Interviewer: The target is a DUF1320 family protein from unclassified Flammeovirga, possibly a single domain of it.

Target sequence: MFITYEEMSTVIYEYSLTEITTQTDVEFQIAAAIQEMSSYLHSNYDTEAIFNATGEERNKLLVEFGKSIAIYYVIRVCNSDYLFDKAQLYYDNAIAWLTKVAGNNNVAPNLPLKKDDDGEVKIKSRYASNTKFNHSF

Starting binder: SAYEALAMGARFIEAAYNVFYEIYMDEEVSIKKKEKYLLNMANSVISRFLERVEAKGFSKYKEVIDYIVKSLKEMYEDFLELVRQQ

Predicted structure:
Amino acid sequence: MFITYEEMSTVIYEYSLTEITTQTDVEFQIAAAIQEMSSYLHSNYDTEAIFNATGEERNKLLVEFGKSIAIYYVIRVCNSDYLFDKAQLYYDNAIAWLTKVAGNNNVAPNLPLKKDDDGEVKIKSRYASNTKFNHSF
Amino acid sequence: SAYEALAMGARFIEAAYNVFYEIYMDEEVSIKKKEKYLLNMANSVISRFLERVEAKGFSKYKEVIDYIVKSLKEMYEDFLELVRQQ
């Protein structure tokens, strides 16, 4: 799995959730977080390559945003509006970044782009302003 | 067993304490908001504990269950008083 339960245990401990969660519940929310991230990235990125990566091959920023999304879901299922309000800022930051990366404003340099049947990148880079693109930044 | 029910309850008490303590110590939260957060956390922990009691088949250990619920309520009341003194 792109994010492991073991990796979540530190975040769960920081929110004091260790004793009131189960590994099965946490793993379900990790899967939900991955699906949400994939839904933002699907149009422009090779999401299969992204989320099948493991260990050091993973995009580190996506791992951290994925943890923020997953813990937000865990807190919603388990608990108090205090912890939920604390987690929402980090969730909102993760969604804001995903929205920017999914749109035409930025391309994340370390994410594999979706390719066509010939292995060619389907979308050109958007880091430089360029009037020859029909879909401006 | 009754021992397993007690051990489970002790873990819920520890979780509640950690969150109550965090609420109490949070200098960026008003006293009125702290009171609301404490109440909501107490209700949530008690509800989650009782759901777990039923799921584990521990409902027959009524004295243990009543002790844990009473302890959670007493902890809430203690923290509520501490917050109100701020």

Designer: All structures and binding effects here are computed, not measured.

Interviewer: The first step makes two replacements in the binder, V29->A and K36->M. What happens?

Designer: It ranks worse. Loop residue V29 only grazes target Y82, and K36, on helix 2, grazes target D81. The variant has no reliable predicted placement. Losing a positive charge near D81 may matter, but the replacements can't be separated.

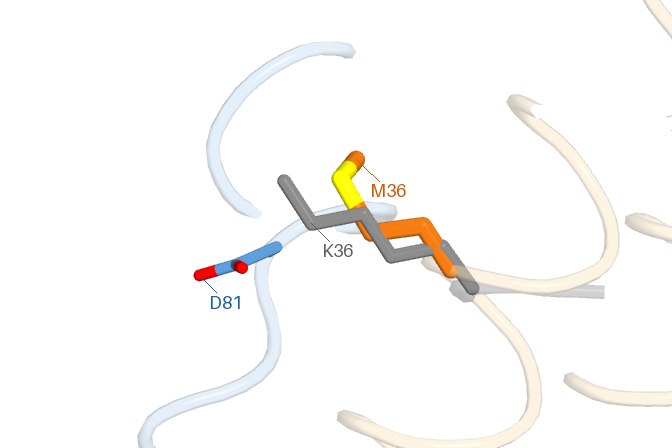
K36->M near target D81, with the old side chain gray, the new one orange and target residues blue. In every panel, a dashed line is a polar contact in that particular model; only those that persist from model to model count as bonds in the text.

Interviewer: What about S44->Q?

Designer: Computed binding goes down. S44, on helix 2, rests against N79 in a target loop. With the longer glutamine the docking is uncertain, suggesting limited room.

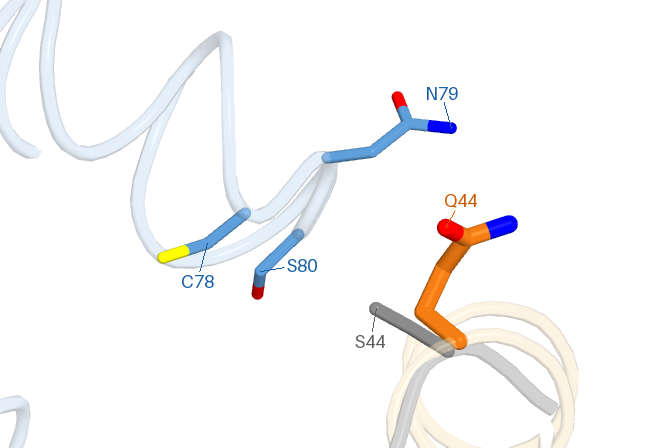
S44->Q with target C78, N79 and S80.

Interviewer: And reversing a charge, with R48->E?

Designer: That is expected to be a weaker binder. R48, further along helix 2, lies against target C78, while the glutamate variant finds no convincing position. Arginine's reach or charge may be needed.

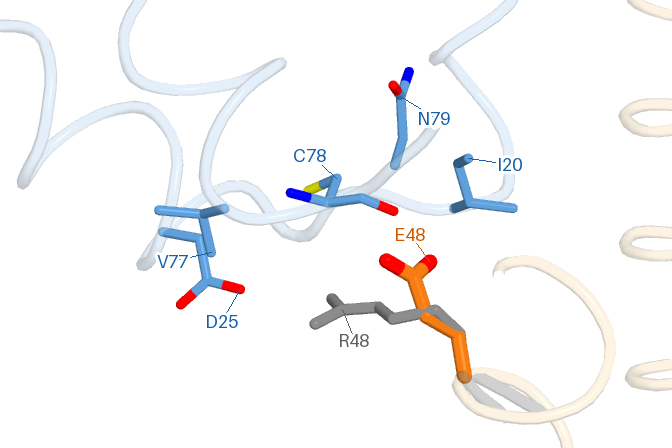
R48->E, laid onto the parent's pose, with target I20, V77, C78 and N79.

Interviewer: How does Y37->R fare?

Designer: It ranks worse. From helix 2, Y37 packs against target D81 and Y82 and hydrogen-bonds to D85. Arginine might seem suited to those aspartates, but it yields no dependable complex, perhaps because it lacks the ring.

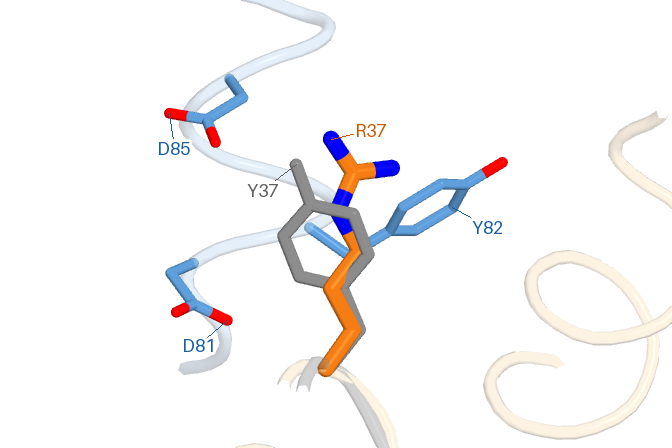
Y37->R, laid onto the parent's pose, with target D81, Y82 and D85.

Interviewer: What do A15->K and D26->S do together?

Designer: They lower computed binding and leave the placement unclear. A15, on helix 1, skims target S16, E19 and I20, and loop residue D26 hydrogen-bonds to target Y82. Lysine could crowd the first site, or serine could fall short of the second.

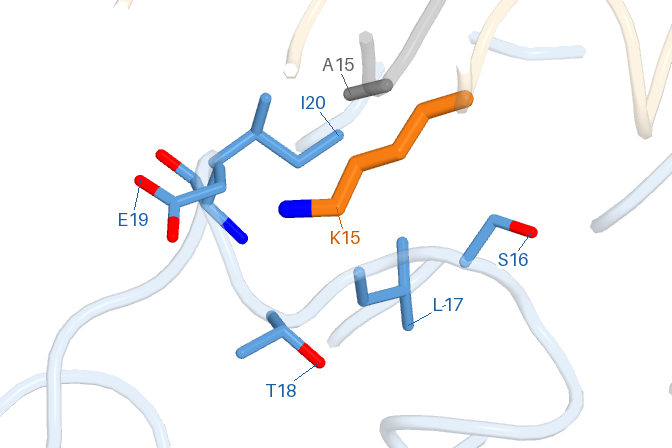
A15->K with target S16, E19 and I20.

Interviewer: Back at position 44, what about S44->R?

Designer: The prediction is a weaker binder. Serine's fit against target N79 gives way to uncertain docking, as with glutamine, so long side chains seem unwelcome whether charged or neutral.

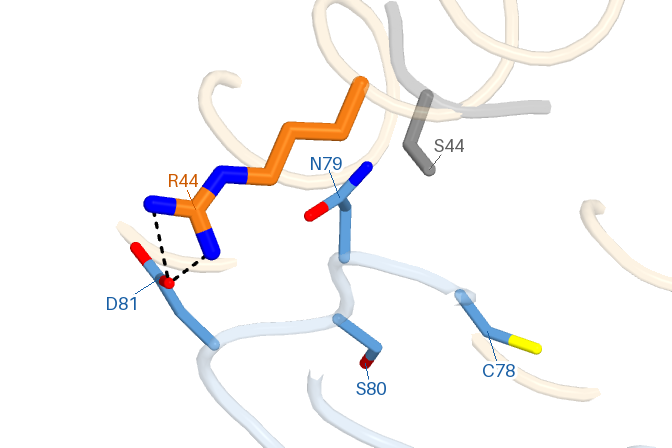
S44->R with target C78, N79, S80 and D81.

Interviewer: Next come N18->E and E22->F.

Designer: The pair ranks worse, with no trustworthy pose. On helix 1, N18 brushes target S16 and E22 forms a salt bridge with target K86. Phenylalanine can't make that bridge, though the new charge at 18 could also contribute.

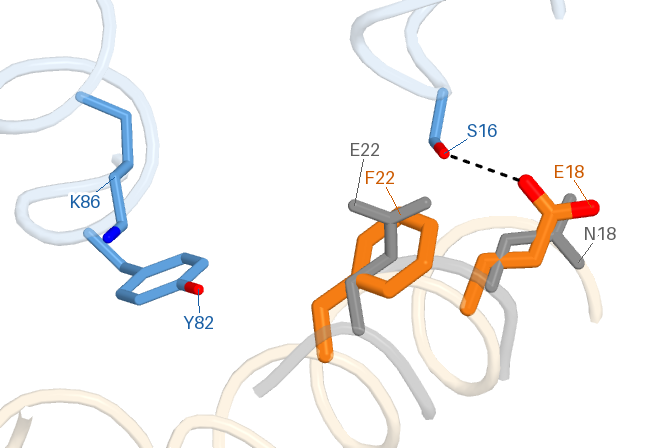
N18->E and E22->F with target S16, Y82 and K86.

Interviewer: What if the ring stays, with Y37->F?

Designer: Computed binding drops, and the docking is unsettled. Phenylalanine lacks the hydroxyl for hydrogen bonding to target D85. Taken with the arginine result, this suggests that ring and hydroxyl both matter.

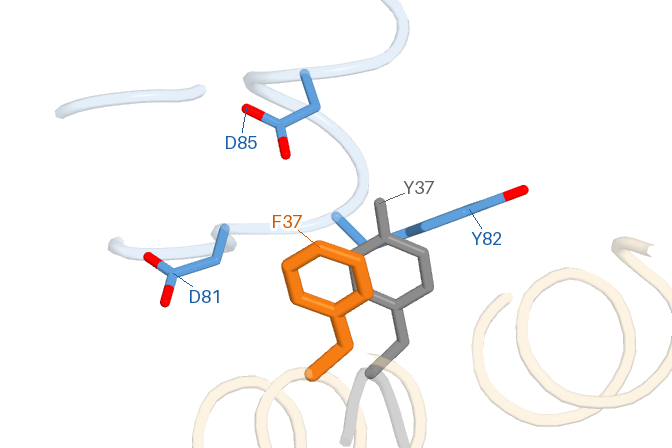
Y37->F, laid onto the parent's pose, with target D81, Y82 and D85.

Interviewer: And I23->M?

Designer: It ranks worse, so the starting design remains the parent. I23, on helix 1, packs against target Y82. Methionine is also hydrophobic but gives no clear placement; isoleucine's stiffer, branched shape may fit that ring better.

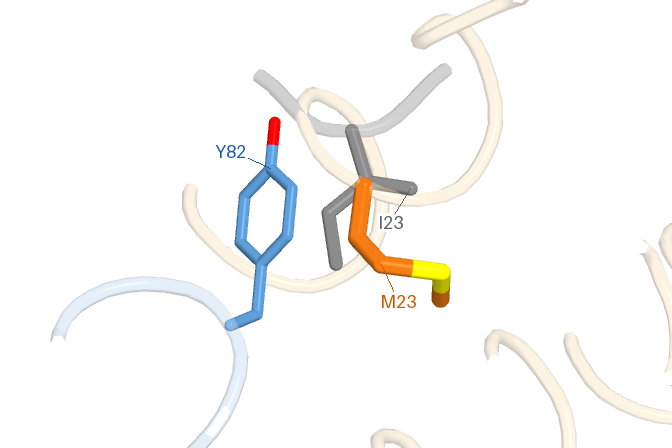
I23->M with target Y82.

Interviewer: What comes of E14->K with M41->F?

Designer: It ranks far better and becomes the parent. On helix 1, E14 has no steady contact, whereas K14 lies against the oppositely charged target E19. On helix 2, M41 touches target S80, and F41 covers C78 as well. Charge matching and broader packing are both plausible causes.

Elsewhere, binder A15 now packs against target I20, binder E22 hydrogen-bonds to target S16, and binder R48 to the backbone of target R76. Binder R11 loses its salt bridge to target E19, and binder V19 its packing against target L83.

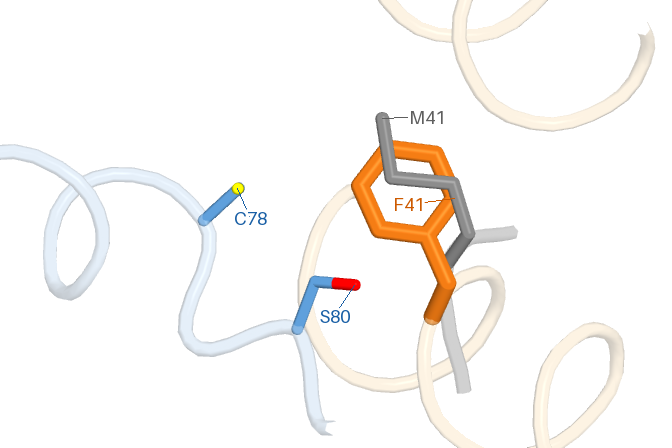
M41->F with target C78 and S80.

Interviewer: From that parent, how do V19->L and I23->L do?

Designer: Computed binding falls sharply, and no credible pose emerges. V19, on helix 1, lightly touches target Y15, S16, S80 and L83, while I23 meets target Y82. Leucine branches further from the backbone and may fit poorly at either site.

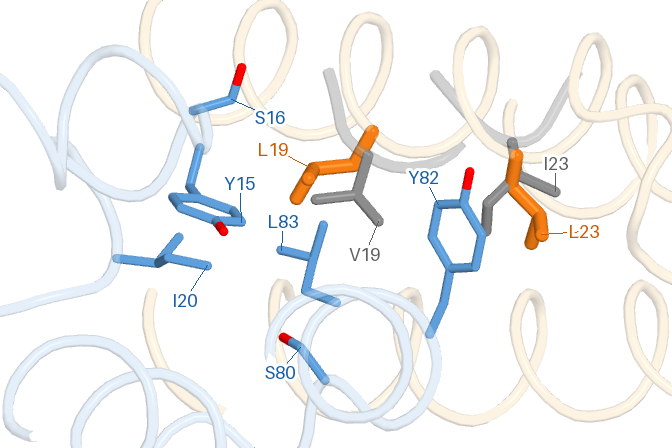
V19->L and I23->L with target Y15, S16, I20, S80, Y82 and L83.

Interviewer: What about A7->S?

Designer: It is expected to be a much weaker binder. Neither residue at this helix 1 position steadily touches the target, so direct contacts don't explain it. Elsewhere, binder K36, F41 and R48 lose, respectively, a salt bridge to target D81, packing against C78 and the bond to R76's backbone. Serine may disturb the binder's own helix packing.

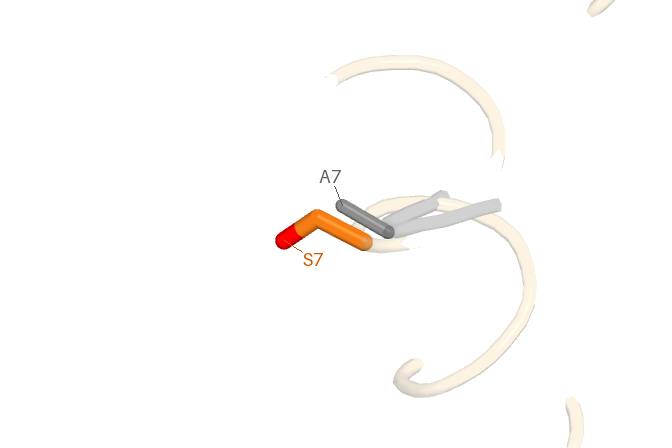
A7->S, with no target residue close enough to draw.

Interviewer: And R52->I?

Designer: It ranks better and is carried forward. R52, on helix 2, hydrogen-bonds to the backbone of target I20, whereas isoleucine makes no lasting contact. Binder D26 gains packing against target Y82, but the contacts don't clearly account for the improvement.

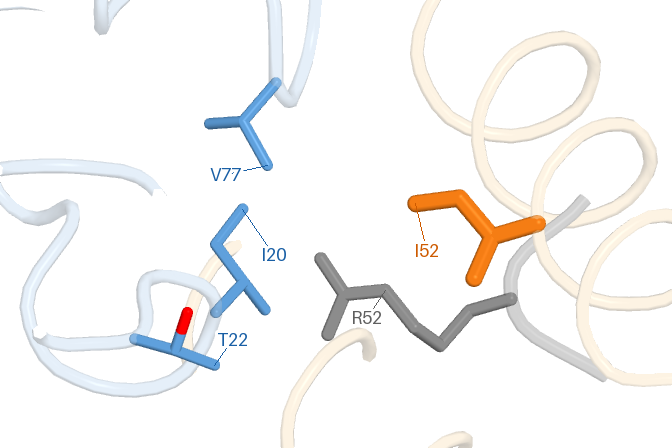
R52->I with target I20, T22 and V77.

Interviewer: How does K36->L with S44->V turn out?

Designer: It ranks far worse, and the binder docks differently. In the parent, K36 forms a salt bridge with target D81, while S44 rests on target N79 and hydrogen-bonds to C78's backbone. Now L36 meets target V11 and Y90, and V44 meets I20, V74 and I75. Trading polar anchors for hydrophobic side chains may favor the other arrangement.

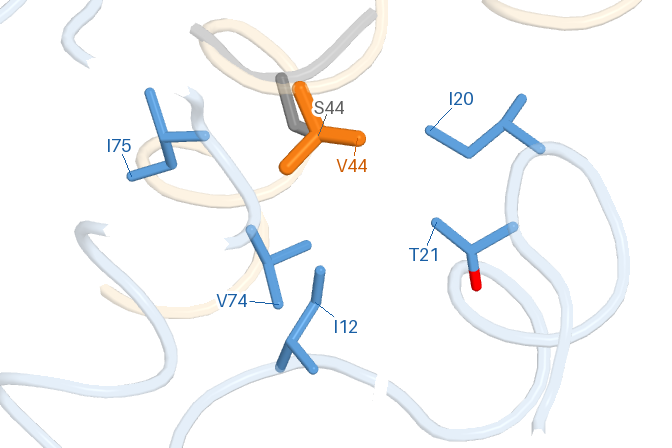
S44->V, with the old binder laid onto the new pose, and target I12, I20, T21, V74 and I75.

Interviewer: What does F12->W do?

Designer: Computed binding rises greatly, making this the new parent. From helix 1, both rings pack against target I20. The partner is unchanged, but the larger tryptophan probably covers that hydrophobic side chain more fully.

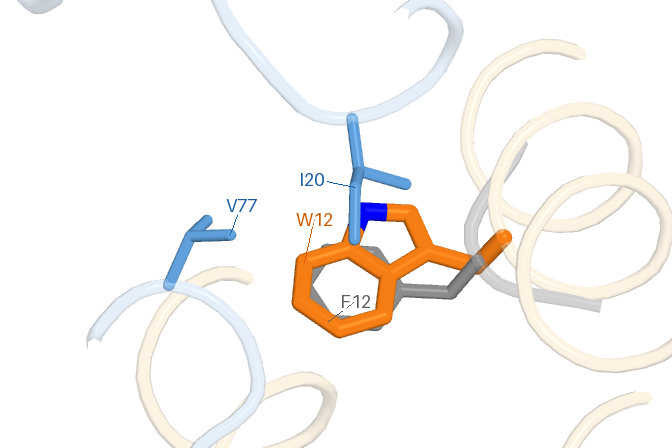
F12->W with target I20 and V77.

Interviewer: And Y37->K?

Designer: A much weaker binder is predicted, with no reliable placement. Y37 here packs against target D81, Y82 and D85 and hydrogen-bonds to D85. As with arginine, positive charge seems no substitute for a ring bearing a hydroxyl.

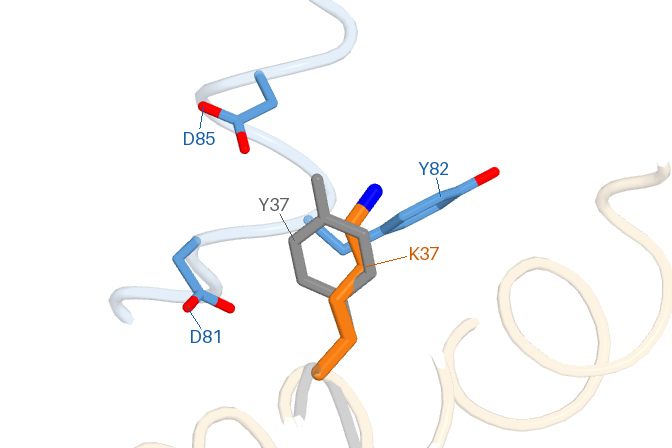
Y37->K, laid onto the parent's pose, with target D81, Y82 and D85.

Interviewer: What about V29->L with N40->Y?

Designer: That ranks far worse, and its docking is uncertain. V29 only brushes target Y82, but N40, on helix 2, packs against target D81 and hydrogen-bonds to it. Tyrosine may be too bulky there, though the leucine could share the responsibility.

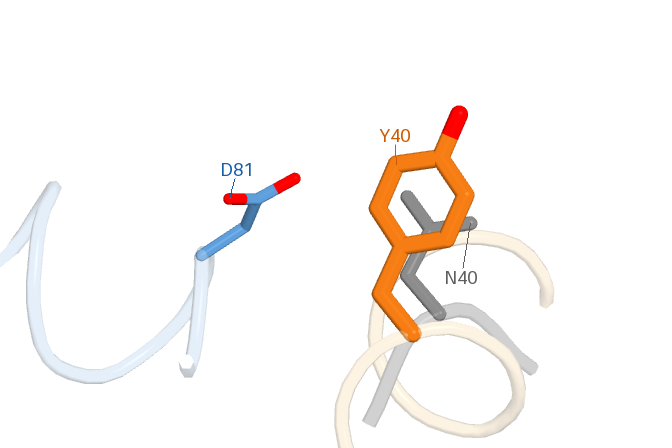
N40->Y with target D81.

Interviewer: And E28->K?

Designer: Computed binding is about the same, so the parent stays. Neither side chain at this loop position has a steady target contact, which may be why the charge matters little.

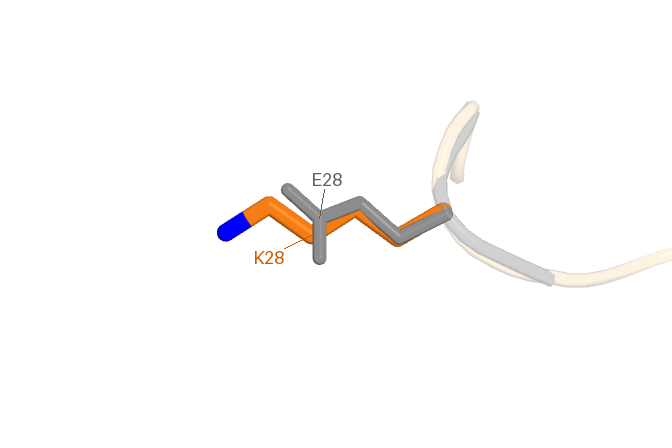
E28->K, with no target residue close enough to draw.

Interviewer: Which design is best overall?

Designer: The one carrying F12->W, E14->K, M41->F and R52->I. It ranks far better than the start, and its interface is predicted with confidence.

Final binder: SAYEALAMGARWIKAAYNVFYEIYMDEEVSIKKKEKYLLNFANSVISRFLEIVEAKGFSKYKEVIDYIVKSLKEMYEDFLELVRQQ

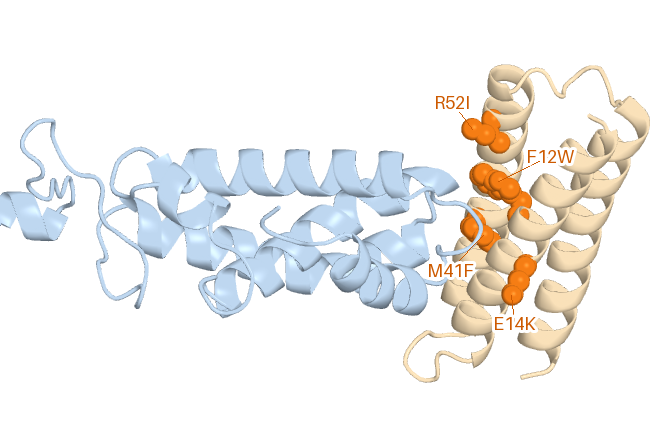
The final complex, with the target pale blue, the binder pale orange and side chains that differ from the start as orange spheres.

Interviewer: So what does this target want from a binder?

Designer: On helix 1, the predictions favor a large aromatic at 12 and a small A15 against target I20, with positive R11 and K14 beside target E19. Branched V19 and I23 meet target L83 and Y82. Acidic E22 bonds to target S16 and K86, and D26, in the following loop, to Y82.

On helix 2, they favor tyrosine at 37 for target D81, Y82 and D85, and compact polar residues at 40 and 44, for target D81 and the C78 and N79 backbone respectively. F41 covers target C78 and S80, and R48 reaches from V77 and C78 to R76's backbone. Isoleucine beats arginine at 52 without steady target contact. The case for positions 14, 15, 19, 22, 26, 40 and 41 is less firm, since they change only in pairs, and R11 is never replaced.

The predictions argue against long side chains at 44, glutamate at 48, methionine at 23, serine at 7, stripping polarity from 36 and 44 together, and giving up the ring or hydroxyl at 37.